Reading an antibody interface with a transcriptional regulator

The surface this antibody Fv covers is a patchwork of strand, helix and loop, rich in methionine, leucine and tyrosine. It belongs to a transcriptional regulator, possibly a single domain of the full protein. Every structure and binding outcome here comes from computer prediction, not from measurement.

Target sequence: MKTNYVGVVEKIRMLSMYPKMLVRFSLVTQDETINCIVSKYELSNMLLMLPEKSELAVYGHLNKRNQLVIEKMLVRKSLISA

Starting antibody: VH: QVQLQESGPGLVKPSETLSLTCTVSGFLGRAHFIHWVRQAPGKGLEWLGVINSEKVTSYNTPFTSRLTISVDTSKNQFSLKLSSVTAADTAVYYCARGELLVIDHWGQGTLVTVSS VL: EIVLTQSPDFQSVTPKEKVTITCRASQSVSTSLHWYQQKPDQSPKLLIKHASTLQSGIPSRFSGSGSGTDFTLTINSLEAEDAATYYCQQGYGGPSTFGQGTKLEIK

This is the structural model for those sequences.
């Protein structure tokens, strides 16, 4: 089942770099906090470059651990990255 | 503003462990990685591995059994240990800072010679 | 492992001329291709990041282009100080890798 959320990013952490980049974060919405993971390379890079409290719109599916696996995301407010 | 300085012995005997330290000044955030890259005399650049301040580490495949990269975050001090060295490990060793894998600041490099 | 192949290995060039160096990846690296300059007895220096973004402090005569597997570094009007070895590097997949280098000399 695919779902959409909009919220503020917190607790961004890289879990691994090889063989694929894996990043986790919390998305704080109006109603709940969603545990999220990202493995798509371009999305992981974008996420790691975000300032604290950036606002994201995300789309993905829940895995067996009740984590949202991100398939698409849009940064609604992005900091200037290097 | 970011500066990196490699240090360690310039001569290492075969079969022993090559041990280097990189002292980094300046800001290191979650997207900043410290890379180790080496260059044998007259040869090209060879990427060895990376670490960030949260100790997320990755190694180039040929080195996974011999290479350890670590960090002392209280000192912004990064270490490289390469075990069981041979003459093929003779090279200039660089530590460098990258924004992820874009390497934007390089140390001056230190020559390590592996010789009996 | 993603192999990067540069061309040419060596080029002797007259000042003021345009120089083109290519880098070909064995598989797509998207735009995660970066260029470095290394002068004799010096550390490498970043010139171009993400295929085409000029690093701060690098002269505008340097430019980069490409995506996927084929990339080009261009020096539009060569200066004597540009005599160096140039490397491409991919930061896209697997262990990061460098091209074998392209040495430029001044005629």
């Amino acid at each position: 089942m695919k779902t959409n959320y909009v919220g503020v990013v917190e607790k961004i952490r890289m879990l691994s770099m090889y063989p694929k980049m894996l990043v986790r974060f919390s998305l704080v919405t109006q109603d709940e906090t969603i545990n999220c993971i990202v493995s798509k390379y371009e999305l992981s890079n974008m996420l790691l470059m975000l300032p604290e409290k950036s606002e994201l719109a995300v789309y993905g599916h829940l895995n067996k651990r009740n984590q949202l696996v991100i398939e698409k995301m849009l940064v609604r407010k992005s900091l200037i990255s290097a | 503003q970011v500066q990196l300085q490699e240090s360690g012995p310039g001569l290492v005997k075969p079969s022993e462990t090559l041990s280097l330290t990189c002292t980094v000044s300046g800001f290191l955030g979650r997207a900043h990685f410290i890379h180790w890259v080496r260059q044998a005399p007259g040869k090209g650049l060879e990427w060895l591995g990376v670490i960030n301040s949260e100790k997320v580490t990755s190694y180039n495949t040929p080195f996974t059994s011999r290479l350890t990269i670590s960090v002392d975050t209280s000192k912004n001090q990064f270490s490289l240990k390469l075990s069981s060295v041979t003459a093929a490990d003779t090279a200039v060793y660089y530590c460098a800072r990258g924004e992820l894998l874009v390497i934007d600041h390089w140390g001056q490099g230190t020559l390590v010679t592996v010789s009996s | 492992e993603i192999v990067l192949t540069q061309s040419p290995d060596f080029q002797s060039v007259t000042p003021k001329e345009k120089v083109t160096i290519t880098c070909r990846a064995s598989q797509s690296v998207s735009t995660s291709l970066h260029w470095y300059q290394q002068k004799p007895d010096q550390s490498p220096k970043l010139l171009i990041k993400h295929a085409s973004t000029l690093q701060s402090g690098i002269p505008s005569r340097f430019s980069g282009s490409g995506s996927g597997t084929d990339f080009t570094l261009t020096i539009n009007s060569l200066e004597a100080e540009d005599a160096a070895t140039y490397y491409c590097q991919q930061g896209y997949g697997g262990p990061s890798t460098f091209g074998q280098g392209t040495k430029l000399e001044i005629k």

Antibody residues carry HC for the heavy chain or LC for the light chain, and residues without either label are the target's. Numbering runs sequentially along each chain. Each step mutates the template, meaning the best design so far, and is judged against it.

1. HC Leu100, in CDR-H3, rests against the target's helical residues Asn45 and Leu48. With HC L100Y, is predicted binding tightened or loosened? Loosened, by the look of it, so leucine stays. The variant cannot be placed reliably on the target, leaving only the guess that tyrosine is too bulky here.

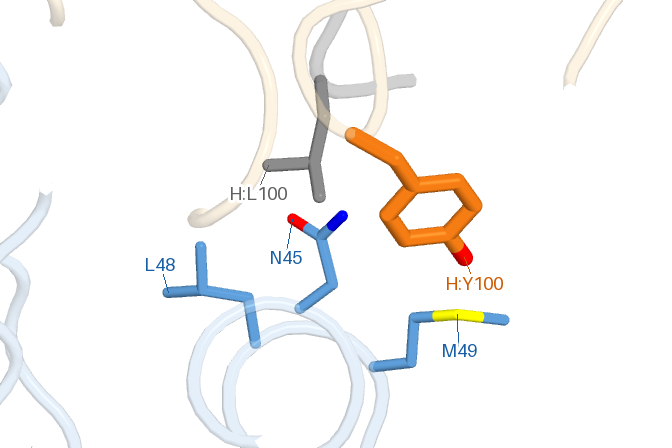
HC L100Y, with the old side chain in gray, the new one in orange, and target Asn45, Leu48 and Met49 in blue. Each close-up shows one of several predicted models, with close polar atoms joined by dashes; a bond that most other predictions lack is treated as absent in the text.

2. HC Arg30, in CDR-H1, lies against Ile12 and Leu48 and hydrogen-bonds to the backbone of Leu48 and Leu50. Would the HC R30W variant bind less well than the template? Yes, far less well in the prediction, and arginine is kept. No dependable arrangement emerges. Presumably a rigid indole cannot reach backbone oxygens the way arginine's flexible, donor-rich side chain does.

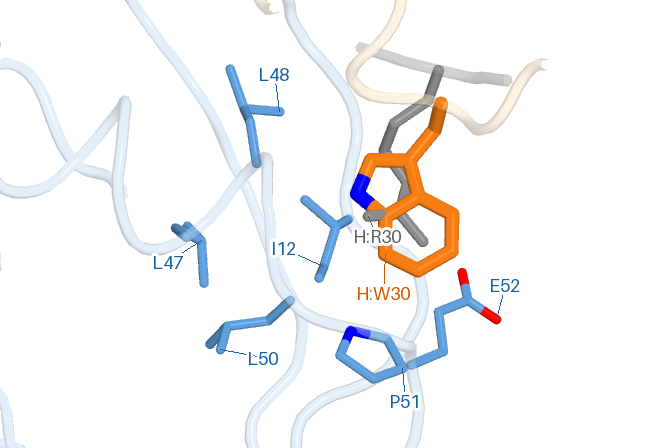
HC R30W beside target Ile12, Leu48, Leu50 and Glu52.

3. LC Gly91, in CDR-L3, only grazes Tyr41. Suppose we need a binder at least as good as the template: does LC G91M clear that bar? Yes, it is predicted to match it, though a tie leaves the template unchanged. The methionine merely brushes Met17 and Tyr41. Elsewhere HC Ala31 meets Leu48 and HC Leu101 meets Met21, with no evident benefit.

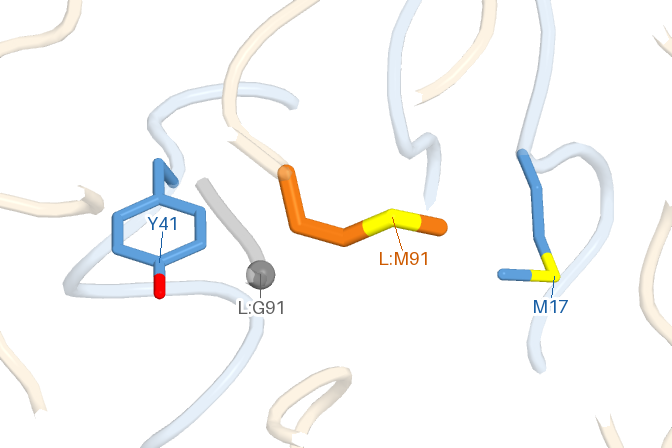
LC G91M with target Met17 and Tyr41.

4. HC Glu99, in CDR-H3, sits against Met49. Does HC E99V tighten or loosen modelled binding? Seemingly neither, and glutamate remains. Valine also contacts Met49, while HC Ala31 picks up Leu48. This suggests that the methionine needs only some side-chain surface to lean on, and that the charge adds little.

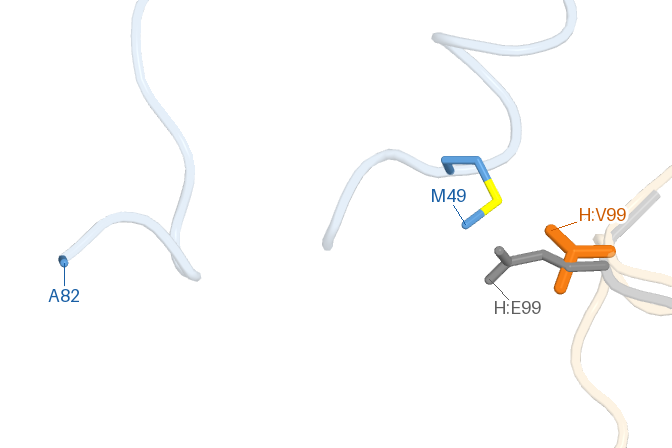
HC E99V with target Met49 and Ala82.

5. HC R30M replaces the arginine that touches Ile12 and Leu48 and bonds to the target backbone. Is this variant expected to bind less well than the template? Yes, less well, so it is set aside. Its placement is too uncertain to read contacts from. Methionine is long and flexible but has no side-chain hydrogen-bond donor or charge, so reach alone is probably insufficient.

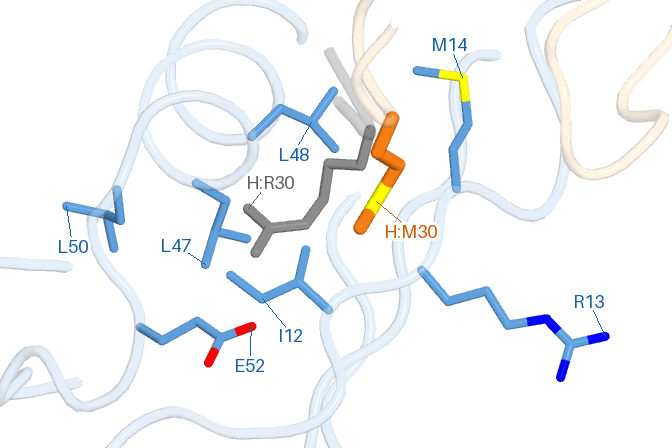
HC R30M near target Ile12, Met14, Leu48, Leu50 and Glu52.

6. LC Ser32, in CDR-L1, makes only glancing contact with Tyr41. Does LC S32M at least equal the template? Yes, the two come out about level in the prediction, and serine stays. Methionine reaches Glu42, while HC Val50 loses its contact with Met17. A flexible nonpolar chain beside an acidic residue may simply offer little.

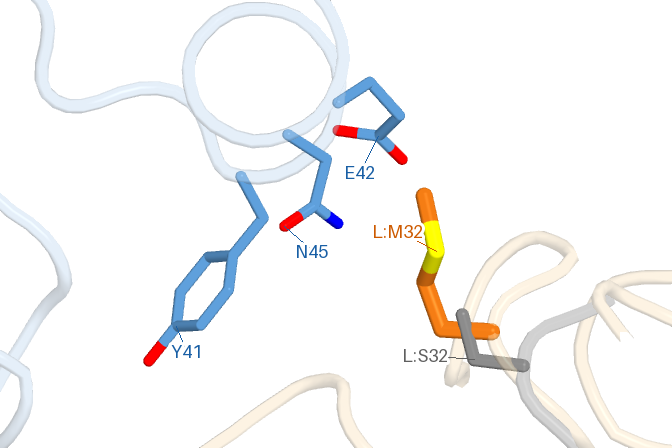
LC S32M with target Tyr41, Glu42 and Asn45.

7. HC R30F puts a phenyl ring where arginine meets Ile12, Leu48 and the backbone of Leu50. Would it bind less well than the template? Yes, far less well as computed, and it is dropped. No trustworthy complex results. Phenylalanine cannot donate the hydrogen bonds, and since both rings tried here fare worse than methionine, rigid bulk may add a further penalty.

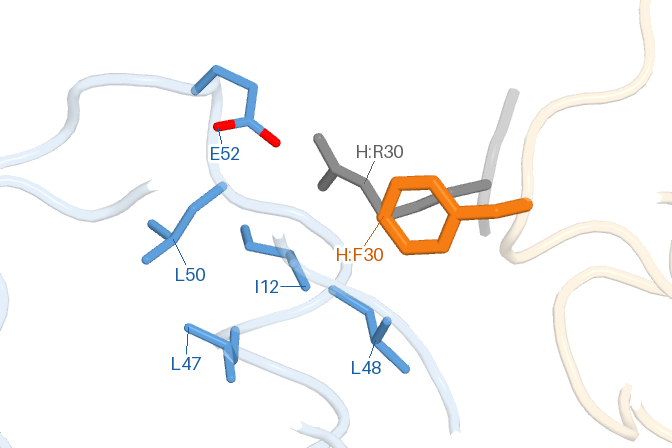
HC R30F among target Ile12, Leu47, Leu48, Leu50 and Glu52.

8. LC Pro95, in CDR-L3, scarcely reaches Tyr18 on a target loop. With LC P95R, is predicted binding tightened or loosened? Tightened, and by a wide margin, so this variant becomes the template. Arginine lies against Tyr18 and hydrogen-bonds to it, although HC Val50 lets go of Met17. The gain likely comes from a side chain long enough to engage the tyrosine, and perhaps from a loop freed of proline's constraint.

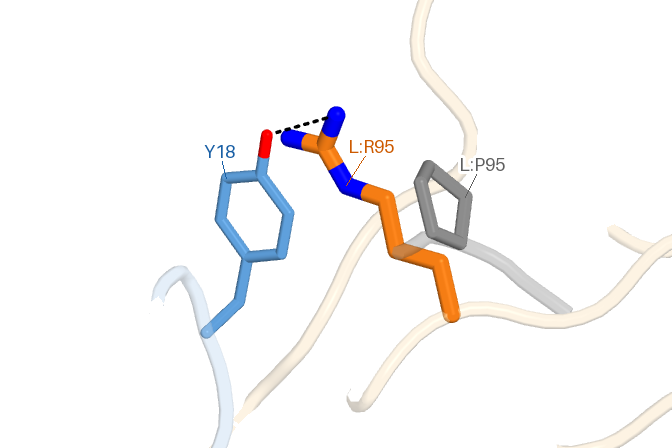
LC P95R next to target Tyr18.

9. HC Val56, in CDR-H2, covers Met14 and Ser16 on a target strand, along with Met17. If the new template sets the bar, does HC V56Y clear it? No, it is predicted to fall short, and valine is retained. Tyrosine hydrogen-bonds to the Met14 backbone and contacts Met14, Leu15 and Met17, but it gives up Ser16, and HC Leu101 parts from Met17. The larger ring may disturb the surrounding fit more than its new bond repays.

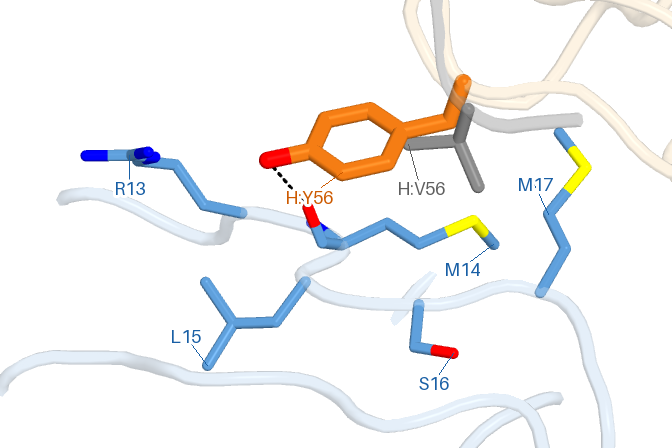
HC V56Y along target Met14, Leu15, Ser16 and Met17.

10. HC Ser58, also in CDR-H2, abuts Met17. Does HC S58M tighten or loosen computed binding? It appears to loosen it greatly, so the template stands. Methionine touches Met17 and Tyr18, and HC Val50 regains Met17. However, LC Arg95 loses its hydrogen bond to Tyr18, and the backbone of LC Gly91 loses its bond to Tyr41. Extra bulk here seems to shift the target against CDR-L3.

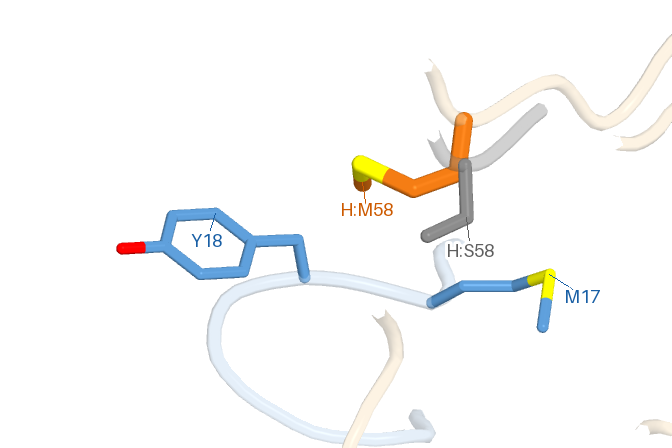
HC S58M with target Met17 and Tyr18.

11. LC S32Y replaces the CDR-L1 serine that just skims Tyr41. Would this variant bind less well than the template? No, it is predicted to bind better, and the mutation is carried forward with LC P95R. Tyrosine settles against Tyr41, Glu42 and Asn45. Its broad ring probably covers this helical face in a way that methionine, which settled only against Glu42, does not.

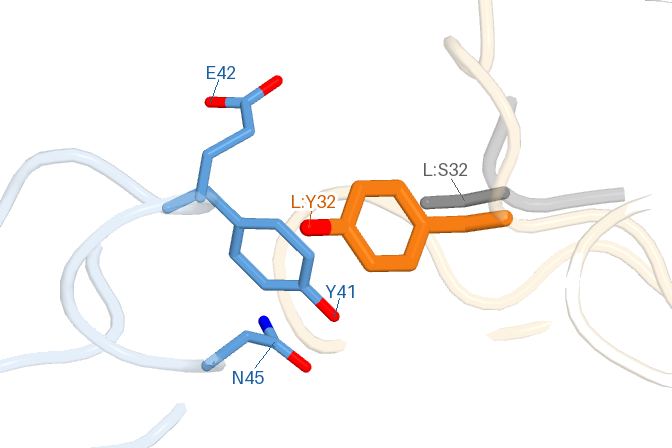
LC S32Y beside target Tyr41, Glu42 and Asn45.

12. HC Phe33, in CDR-H1, presses on Met14 and Met17. Is the HC F33P variant at least as good as the template? No, it falls far short in the prediction and is discarded. Proline keeps no consistent contact with the target, and HC Arg30 loses its bonds to the backbone of Leu48 and Leu50. A new hydrogen bond from LC Ser30 to Glu42 does not compensate. Proline likely both removes a good partner for the methionines and distorts the loop carrying HC Arg30.

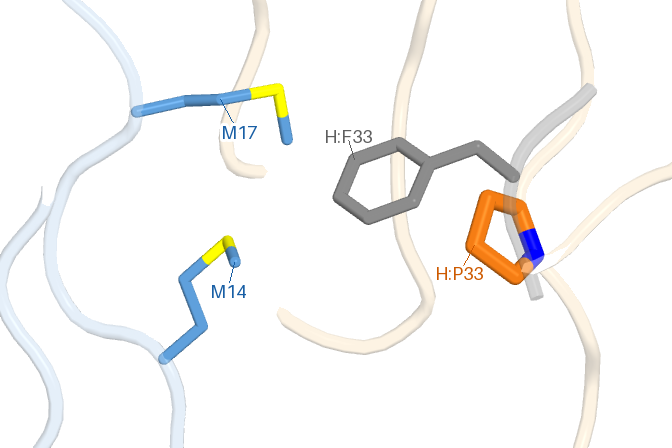
HC F33P with target Met14 and Met17.

13. LC Arg95 holds Tyr18 through packing and a hydrogen bond. With LC R95W, is modelled binding tightened or loosened? Loosened, it seems, and arginine stays. Tryptophan still lies against Tyr18 but does not bond to it. This step alone cannot separate the missing bond from the cost of fitting a large indole.

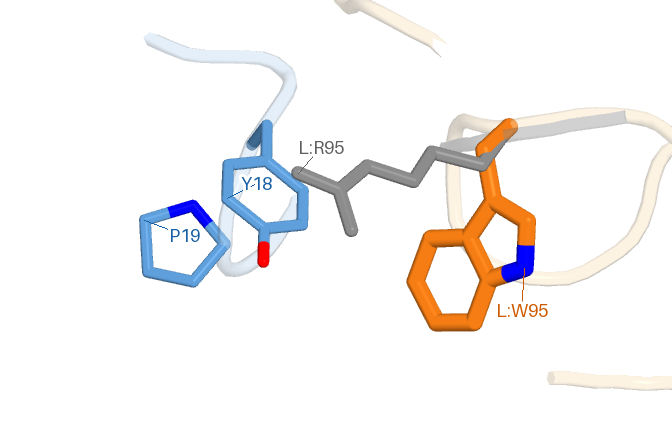
LC R95W near target Tyr18 and Pro19.

14. LC R95F exchanges the same arginine, partner to Tyr18, for a smaller aromatic. Is it expected to bind less well than the template? No, about as well, so the template is unchanged. Phenylalanine contacts Tyr18 without a hydrogen bond, HC Phe33 gains Met21, and LC Tyr32 loses Asn45. The bond therefore looks dispensable, and tryptophan's trouble is more likely its size or shape.

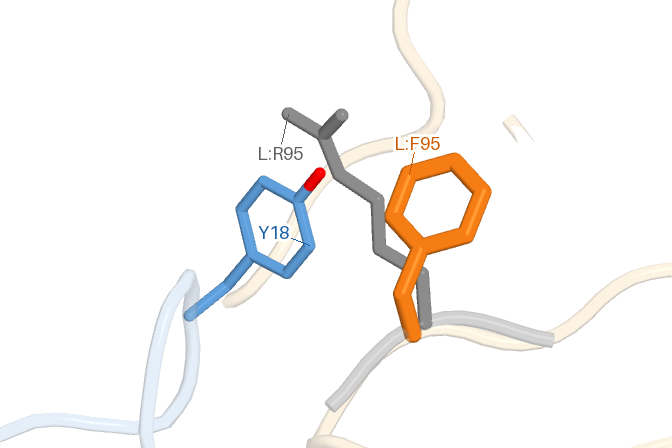
LC R95F next to target Tyr18.

15. HC Leu101, in CDR-H3, leans on Met17. We again want nothing weaker than the template: does HC L101F qualify? Yes, it is predicted to surpass it, and it becomes the template. The ring only lightly touches Met21 and Tyr41, while HC Val56 gains Leu15. These contacts do not readily explain the improvement, though the ring might help settle the antibody's loops.

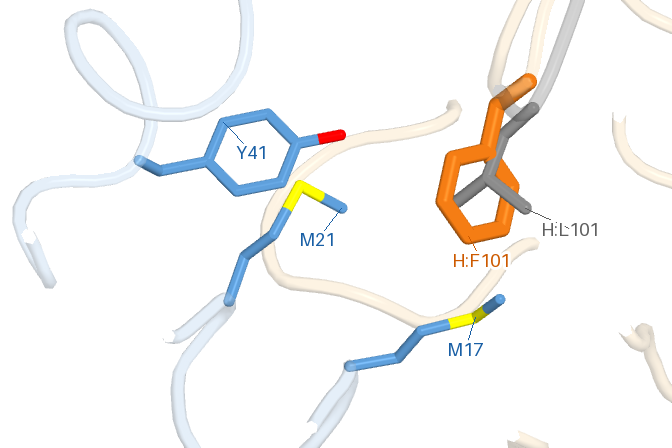
HC L101F with target Met17, Met21 and Tyr41.

16. HC F101W enlarges the ring that now brushes Met21 and Tyr41. Is predicted binding tightened or loosened? Seemingly neither, so phenylalanine remains. Tryptophan sits more fully against Met21 without any clear advantage. The position apparently has room for either aromatic.

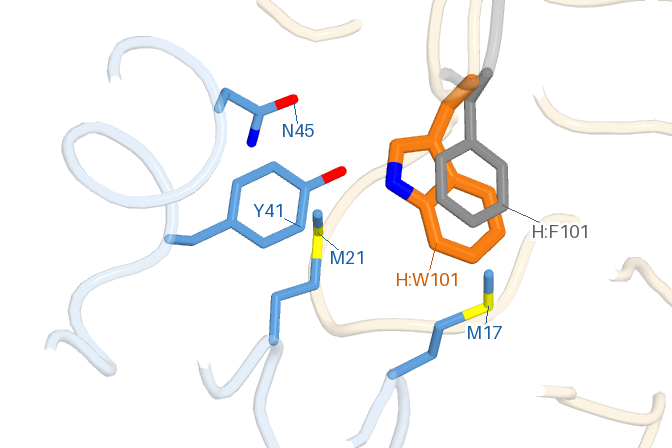
HC F101W among target Met17, Met21, Tyr41 and Asn45.

17. LC Gly94, in CDR-L3, is in faint contact with Met17, Tyr18, Met21 and Tyr41. Would the LC G94K variant bind less well than the template? Yes, less well as modelled, and glycine is kept. Lysine lies along Tyr18 and Pro19 and hydrogen-bonds to the Pro19 backbone. Meanwhile LC Arg95 loses its bond to Tyr18 and HC Val56 loses Leu15. Glycine may allow a close fit that a long side chain upsets.

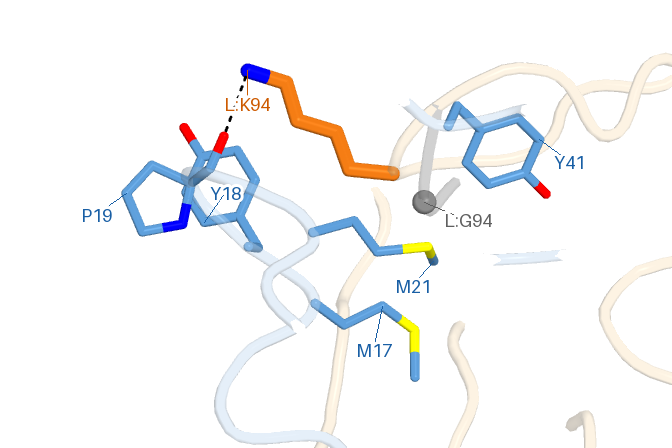
LC G94K with target Met17, Tyr18, Pro19, Met21 and Tyr41.

The best design overall is the template from step 15, combining LC S32Y/P95R with HC L101F. It is predicted to bind far better than the starting antibody, and its interface is modelled with confidence.

Final antibody: VH: QVQLQESGPGLVKPSETLSLTCTVSGFLGRAHFIHWVRQAPGKGLEWLGVINSEKVTSYNTPFTSRLTISVDTSKNQFSLKLSSVTAADTAVYYCARGELFVIDHWGQGTLVTVSS VL: EIVLTQSPDFQSVTPKEKVTITCRASQSVSTYLHWYQQKPDQSPKLLIKHASTLQSGIPSRFSGSGSGTDFTLTINSLEAEDAATYYCQQGYGGRSTFGQGTKLEIK

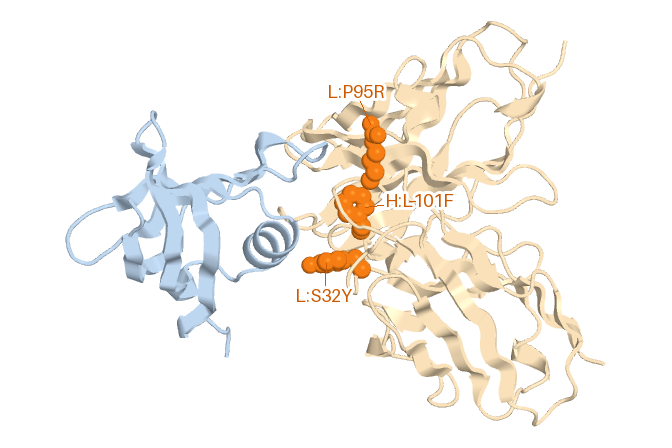
The whole final complex, with the target in pale blue, the antibody in pale orange, and side chains that differ from the start as orange spheres.

What does this target want from a binder? On the heavy chain, the predictions favor HC Arg30, which lies against Ile12 and Leu48, bonds to the backbone of Leu48 and Leu50, and in the final design forms a salt bridge with Glu52. They favor the ring of HC Phe33 against Met14 and Met17, with compact HC Val56 and HC Ser58 nearby. In CDR-H3, aliphatic HC Leu100 suits Asn45, Leu48 and Met49, and HC position 101 does best with an aromatic. HC position 99 accepts glutamate or valine.

On the light chain, the predictions favor tyrosine at LC position 32 across Tyr41, Glu42 and Asn45, where LC Tyr92 also contacts Tyr41 and bonds to Glu42. LC position 95 needs a side chain that fits against Tyr18, with arginine and phenylalanine serving about equally and better than proline or tryptophan.

The predictions argue against hydrophobic replacements for HC Arg30, proline in place of HC Phe33, and the larger side chains tried at HC positions 56, 58 and 100 and LC position 94. Around Met17 and Tyr18 especially, a mutation can gain contacts of its own while costing others elsewhere, so judge it by the whole interface.